Q: What chemical problem does this site on the HTH arsR-type domain-containing protein pose?

A: It offers a binder little exposed hydrocarbon. A proline and a threonine sit among histidines, asparagines and charged side chains, so a partner must pack against a small patch while satisfying polar groups that water already serves well. All structures and binding outcomes here come from computation, not measurement.

Q: The target sequence is: MKVKQTAKIFKALSNENRLELFLQIAQAEQASFEEPTCDGCFVQHIAAKLNLGAPTISHHLKELVNAELIHTEKAGKNVVARVNRETLQLVIALLKL

The starting minibinder, 89 residues long, is: GNEEEEVKELLKKILEQLKEYKDDFKEIYEEFEEEGEPSEDKANEFFEEILDKMDELDLDEDENKLGKILGKNDVIMLFKYAMELLKEL

Predicted structure:
């Protein structure tokens, strides 16, 4: 189970555009703790910064959710994504060889 | 121009790599023929499905190329190109 879940996490992060999206989500979430008016937390804003089209972002978000790396929620017409801190700690532990 | 031909060539390559999913694309193509003018929602749904299948097949290099094209171009225009290619397949 632990190895299988870890493999899913690495598979989800092995795509360059999906990895960048994940890192931008993590960065935007951290910034939102420091600035409550965070337009940068919306996935649509992150997508514009990365020059990725809507279907690409939707696809990558779905893969990140399936790997339990993020959670998403609707905020009106916008989508907010947040990192799953428990899963993130697992990834960090794996990278501290 | 030259960029337009490169986009069409990539879409053709992708659709040929995904020929095992032809029945899924046939349904989308038939709906496109009936309606005539595609919506942005239909175009987005189509390319999201394409990206899903490319990821399942580990076609990461072409998936990333398609992702950039989807960010640079009108998705309805790209969808119309894809429908023209499906007509020939």
């Amino acid at each position: 189970m632990k190895v299988k879940q870890t493999a899913k996490i690495f598979k989800a992060l092995s795509n360059e555009n999906r990895l960048e999206l994940f890192l931008q989500i993590a960065q935007a979430e951290q910034a939102s703790f420091e600035e409550p008016t965070c337009d940068g937390c919306f996935v649509q804003h992150i997508a514009a910064k990365l020059n990725l089209g809507a279907p690409t972002i939707s696809h990558h978000l779905k893969e990140l959710v399936n790997a339990e790396l993020i959670h998403t929620e609707k905020a009106g017409k916008n989508v907010v994504a947040r990192v799953n801190r428990e899963t993130l700690q697992l990834v960090i532990a794996l990278l501290k060889l | 121009g030259n960029e337009e031909e490169e986009v069409k060539e990539l879409l053709k390559k992708i659709l040929e790599q995904l020929k095992e999913y032809k029945d899924d694309f046939k349904e989308i193509y038939e709906e496109f023929e009936e309606e005539g003018e595609p919506s942005e929602d239909k175009a987005n749904e189509f390319f999201e499905e394409i990206l899903d299948k490319m990821d399942e097949l580990d076609l990461d290099e072409d998936e990333n190329k398609l992702g950039k094209i989807l960010g640079k171009n009108d998705v309805i225009m790209l969808f119309k190109y894809a429908m023209e290619l499906l007509k020939e397949l």

How do they meet?

A: Binder helix 3 lies against the target helix bearing P55 and H59. The binder's F47, L51 and, from helix 4, L70 pack on P55, while its E48, D52, D55 and D58 pair with the target's K62, R18 and K11. Each candidate is compared with the incumbent, the best design so far, and every substitution is in the binder.

Q: What comes of L51M with E63K?

A: The candidate ranks far worse, with no reliable pose. Binder L51, in helix 3, packs on target P55, T56 and H59, and binder E63, in helix 4, hydrogen-bonds to H59. A more flexible side chain and a charge reversal could each unsettle that arrangement.

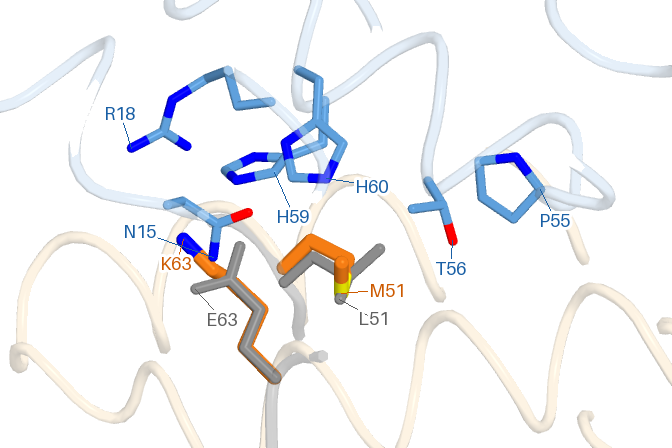
L51M and E63K near target P55, T56 and H59, with old side chains gray, new ones orange and target residues blue. The close-ups each come from a single predicted structure, whose polar contacts are dashed; the discussion ignores those that don't recur across predictions.

Q: And E48L with E63N?

A: The predicted effect is strongly negative, and the placement becomes uncertain. Binder E48, in helix 3, hydrogen-bonds to target S58 and forms a salt bridge with K62. Leucine can do neither, though the simultaneous change at binder position 63 may share the blame.

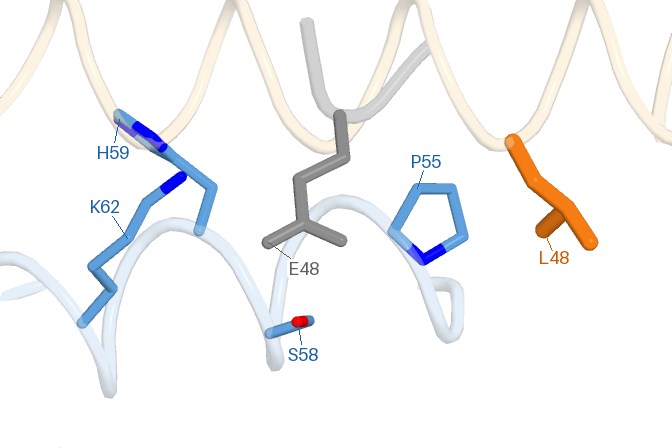
E48L laid onto the earlier design's pose, beside target P55, S58, H59 and K62.

Q: How do L70N and G71Q fare in helix 4?

A: They rank worse, and yield no dependable pose. Asparagine puts a polar amide where binder L70 covers the nonpolar ring of target P55. Glutamine adds bulk where binder G71 skims the target's loop, N51 to G53.

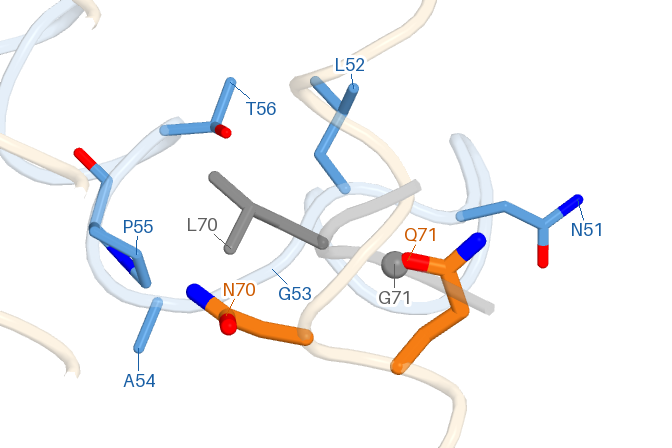
L70N and G71Q with target residues N51 through T56.

Q: What about E63P with N64R?

A: This pair is expected to hurt badly, and the docking is unresolved. It replaces the side chains that hydrogen-bond to target H59 and N15. Proline may also distort helix 4, and arginine brings positive charge toward a region containing target R18.

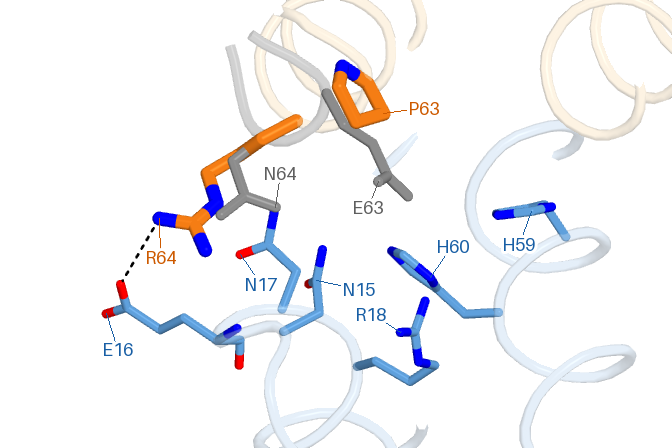
E63P and N64R near target N15, R18 and H59.

Q: What happens with D55E and K68E?

A: The candidate ranks better and becomes the incumbent. Binder E55, in helix 3, keeps the aspartate's salt bridges to target K11 and R18, and adds a hydrogen bond to H59 and packing on target E63, despite their like charges. The extra methylene plausibly supplies useful reach. Binder position 68 has no lasting contact either way, but its contribution cannot be excluded.

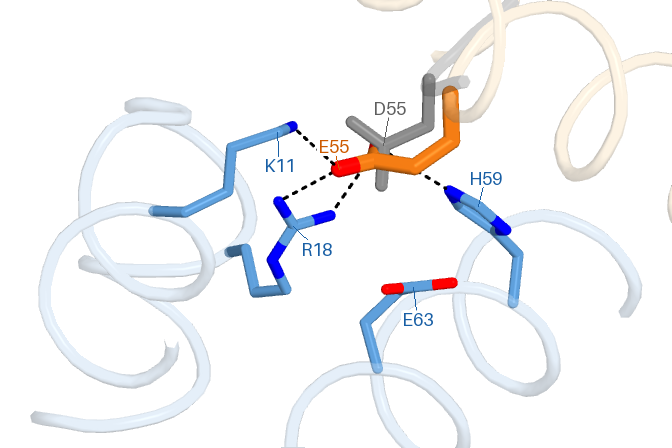
D55E among target K11, R18, H59 and E63.

Q: And Y29K with E63I?

A: The predicted effect is positive, so both are carried forward in the new incumbent. Binder E63, by now paired with target R18 as well as H59, gives way to an isoleucine that only brushes N15 and H60. Binder position 29, in helix 2, has no stable target contact. Losing polar bonds while improving is not something these contacts explain.

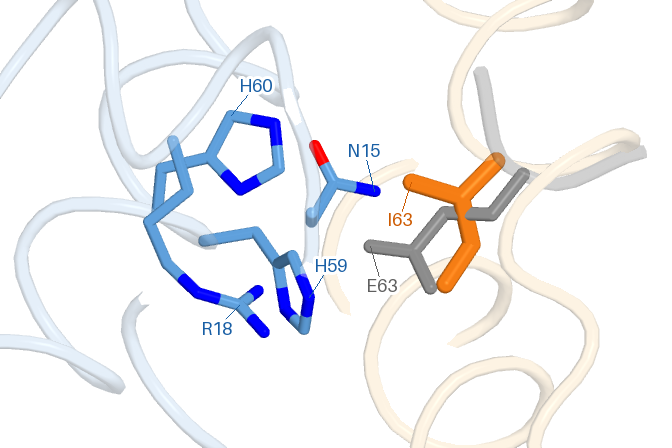
E63I beside target N15, R18, H59 and H60.

Q: How does E48L do alongside L70R?

A: It ranks far worse. Binder L48 packs on target P55, S58 and H59, but loses the S58 hydrogen bond and K62 salt bridge. Binder R70 trades P55 for hydrogen bonds with target N51 and the L52 backbone, and binder G67 gains a backbone bond to G53. The new bonds apparently do not repay the losses.

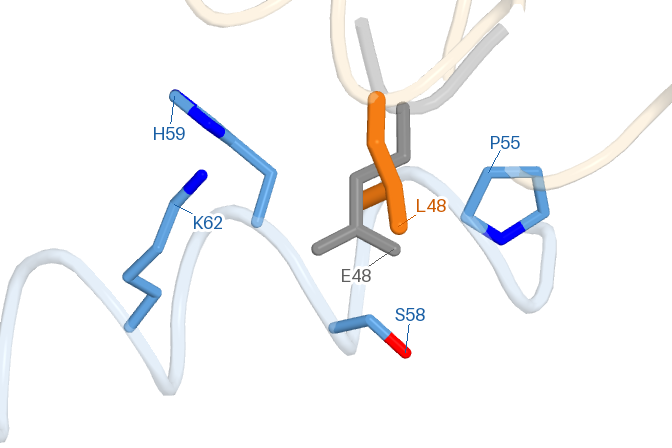
E48L with target P55, S58, H59 and K62.

Q: What do I63T and K72L do?

A: They are expected to hurt considerably. Both helix 4 positions lose faint contacts, binder 63 with target N15 and H60, and binder 72 with target N51. Binder E48 also stops packing on H59. Such small changes hardly account for so large a drop.

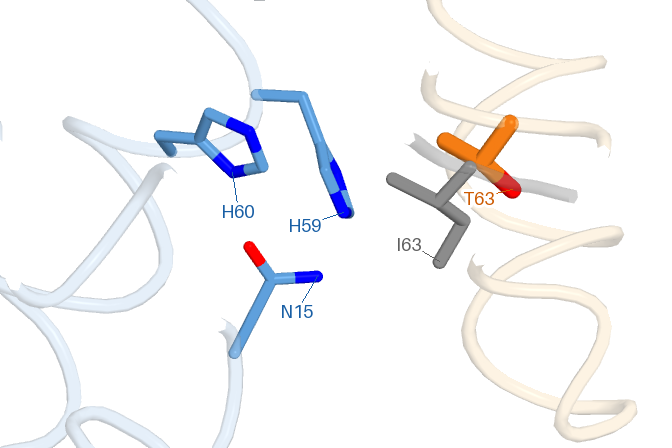
I63T near target N15, H59 and H60.

Q: Suppose I63E restores the glutamate, together with D60E?

A: The candidate ranks far worse. Binder E63 regains its hydrogen bond to target H59, and binder E60, in helix 4, packs on N15, which the aspartate only grazes. However, binder N64 loses the incumbent's bond to target N17. Recovering one hydrogen bond need not improve the whole interface.

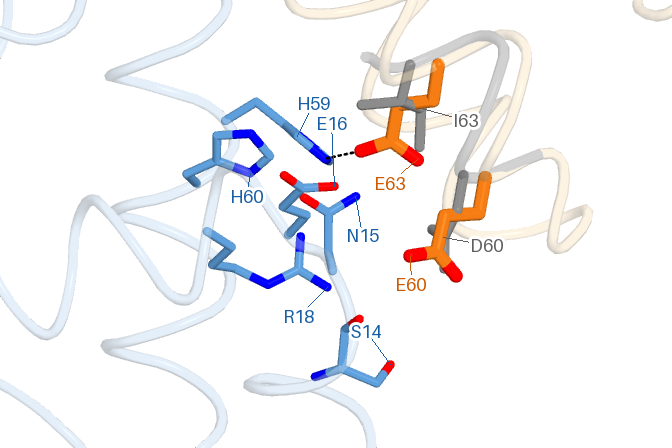
I63E and D60E near target S14, N15, R18 and H59.

Q: What follows from E55F with N64D?

A: The predicted effect is heavily negative. Binder F55 packs on target K11, R18, H59 and E63, but a phenyl ring cannot keep the R18 salt bridge or H59 hydrogen bond. Binder E48 also loses its bond to S58. Binder D64 still bonds to N15 and N17, so suspicion leans toward position 55, although the new charge at 64 may matter.

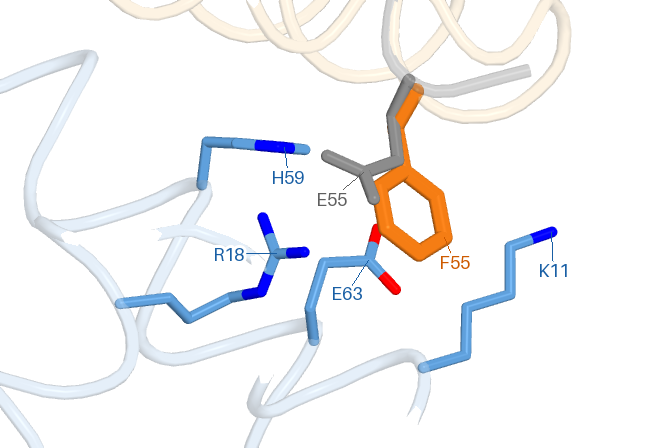
E55F among target K11, R18, H59 and E63.

Q: And D58E with N64S?

A: Together they rank worse. In the binder's loop, E58 scarcely reaches target K11, where aspartate forms a salt bridge. Binder S64 keeps the bond to N15 but loses N17. Side-chain length seems to matter at both positions.

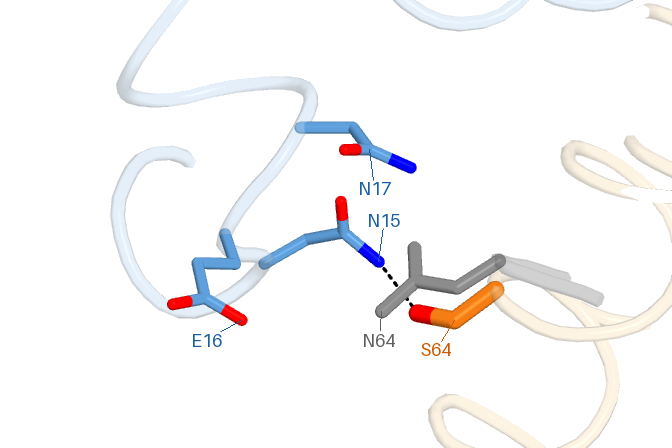
N64S beside target N15, E16 and N17.

Q: How does L51I with G71V compare?

A: It is expected to hurt. Binder I51 retains target P55 and H59 but loses T56, perhaps because isoleucine branches nearer the backbone. Binder V71 gains packing on target N51 and L52, though valine suits helices only modestly.

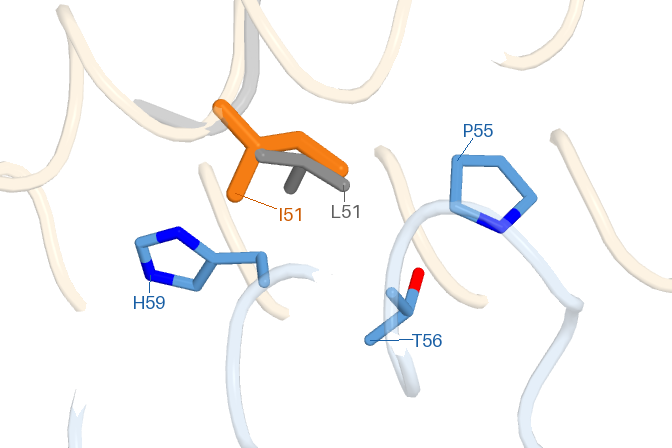
L51I against target P55, T56 and H59.

Q: What about G67D with G71Q?

A: The candidate ranks worse. Replacing these helix 4 glycines adds hydrogen bonds, from binder D67 to target N17 and T56, and from binder Q71 to the backbone of target N51. Meanwhile binder E48 loses its bond to S58, and binder N64 its bond to N17. The added bulk may nudge the binder out of register.

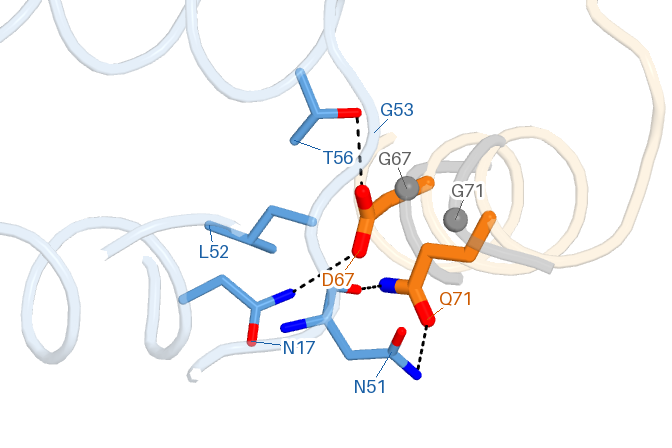
G67D and G71Q near target N17, N51, L52 and T56.

Q: And E55Y with K72Y?

A: They rank far worse, with no trustworthy pose. Tyrosine lacks the charge that pairs binder E55 with target R18, which fits the phenylalanine result. Binder K72 has only a glancing contact with target N51, but its substitution may contribute too.

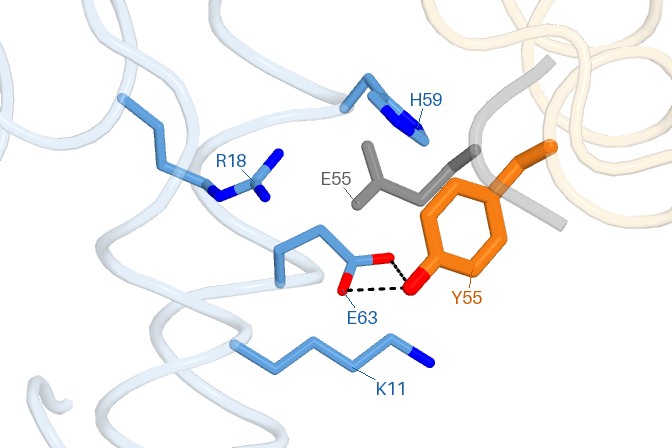
E55Y with target K11, R18, H59 and E63.

Q: What does L51F do with G67D?

A: The predicted effect is sharply negative. Binder F51 still packs on target P55, T56 and H59, and binder D67 bonds to N17, T56 and H60. Yet binder E48 loses its K62 salt bridge and H59 packing, and binder D52 loses its H59 hydrogen bond. The larger side chains may be displacing helix 3.

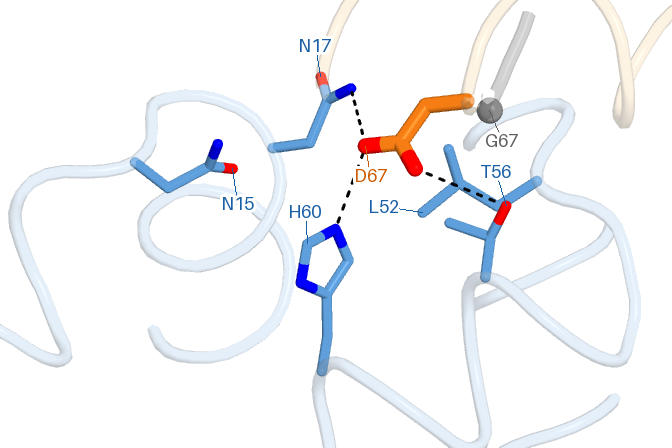
G67D among target N15, N17, L52, T56 and H60.

Q: How about F47L with N64Q?

A: These are expected to hurt greatly. Binder L47, in helix 3, still packs on target P55, though with a smaller side chain. Binder Q64 loses both hydrogen bonds, to N15 and N17, suggesting that the same amide on a longer arm is poorly placed.

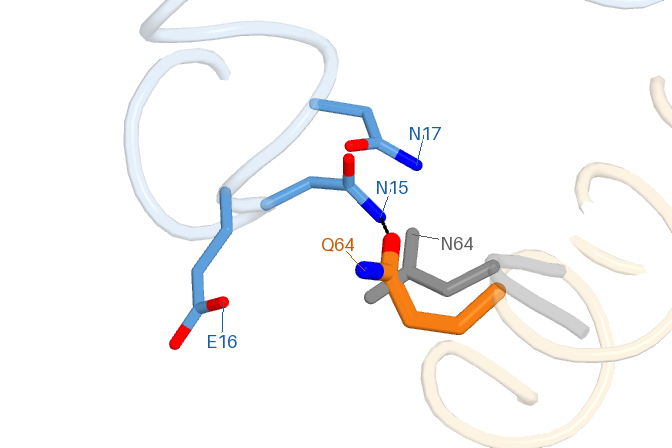
N64Q near target N15, E16 and N17.

Q: And E48Q with G67V?

A: The candidate ranks far worse and has no convincing pose. Glutamine resembles binder E48 in shape but cannot form its salt bridge to target K62. Valine may also crowd the spot where binder G67 lies near target G53 and T56.

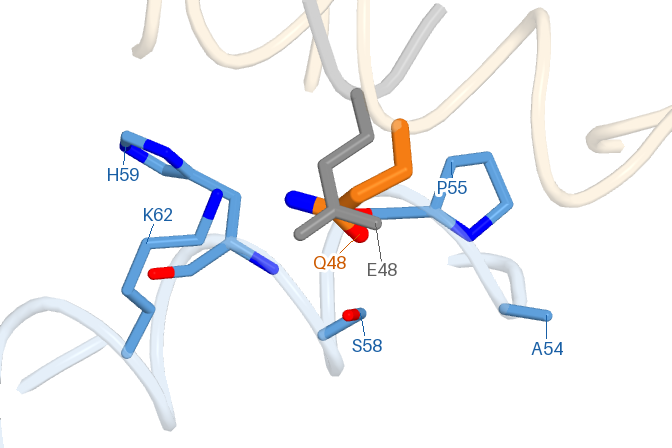
E48Q laid onto the earlier design's pose, near target P55, S58, H59 and K62.

Q: What comes of L51A with I63M?

A: The predicted effect is very negative, and the pose is again uncertain. Alanine removes most of the side chain that binder L51 lays across target P55, T56 and H59, probably leaving a gap. The part played by methionine at the lightly engaged binder position 63 is unknown.

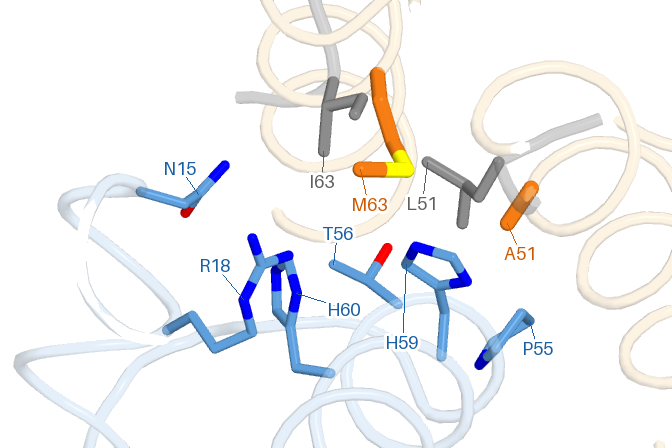
L51A and I63M near target N15, P55, T56, H59 and H60.

Q: Which design is best overall?

A: The one carrying Y29K, D55E, E63I and K68E. It ranks far better than the start, and its interface is confidently predicted.

Its sequence is: GNEEEEVKELLKKILEQLKEYKDDFKEIKEEFEEEGEPSEDKANEFFEEILDKMEELDLDEDINKLGEILGKNDVIMLFKYAMELLKEL

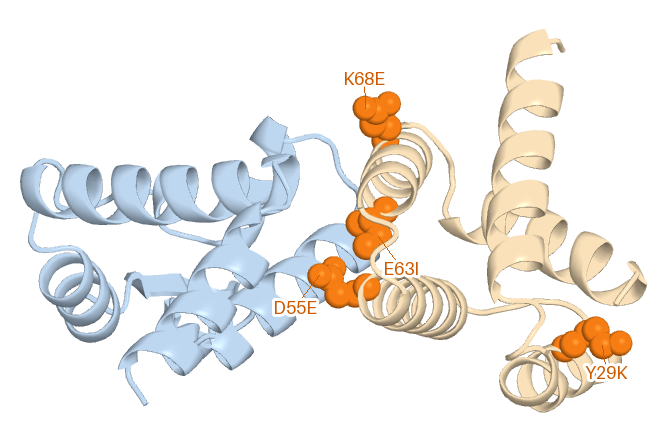
The final complex, with the target pale blue, the binder pale orange and side chains that differ from the start as orange spheres.

Q: What does this target want from a binder?

A: The predictions favor nonpolar cover for target P55 from binder F47, L51 and L70, with the leucine at 51 also reaching T56 and H59. Around that patch they favor carboxylates: binder E48 for target S58 and K62, D52 for H59 and K62, E55 for R18 and H59, and D58 for K11. Binder N64 suits target N15 and N17, and isoleucine is the preferred residue at binder 63, for reasons that remain unclear.

They disfavor removing the charge at binder 48 or 55, reshaping the leucine at 51, replacing the asparagine at 64, or adding bulk at glycines 67 and 71. Because substitutions come in pairs, each preference is an inference. Throughout, new contacts tend not to pay when they come at the expense of established ones.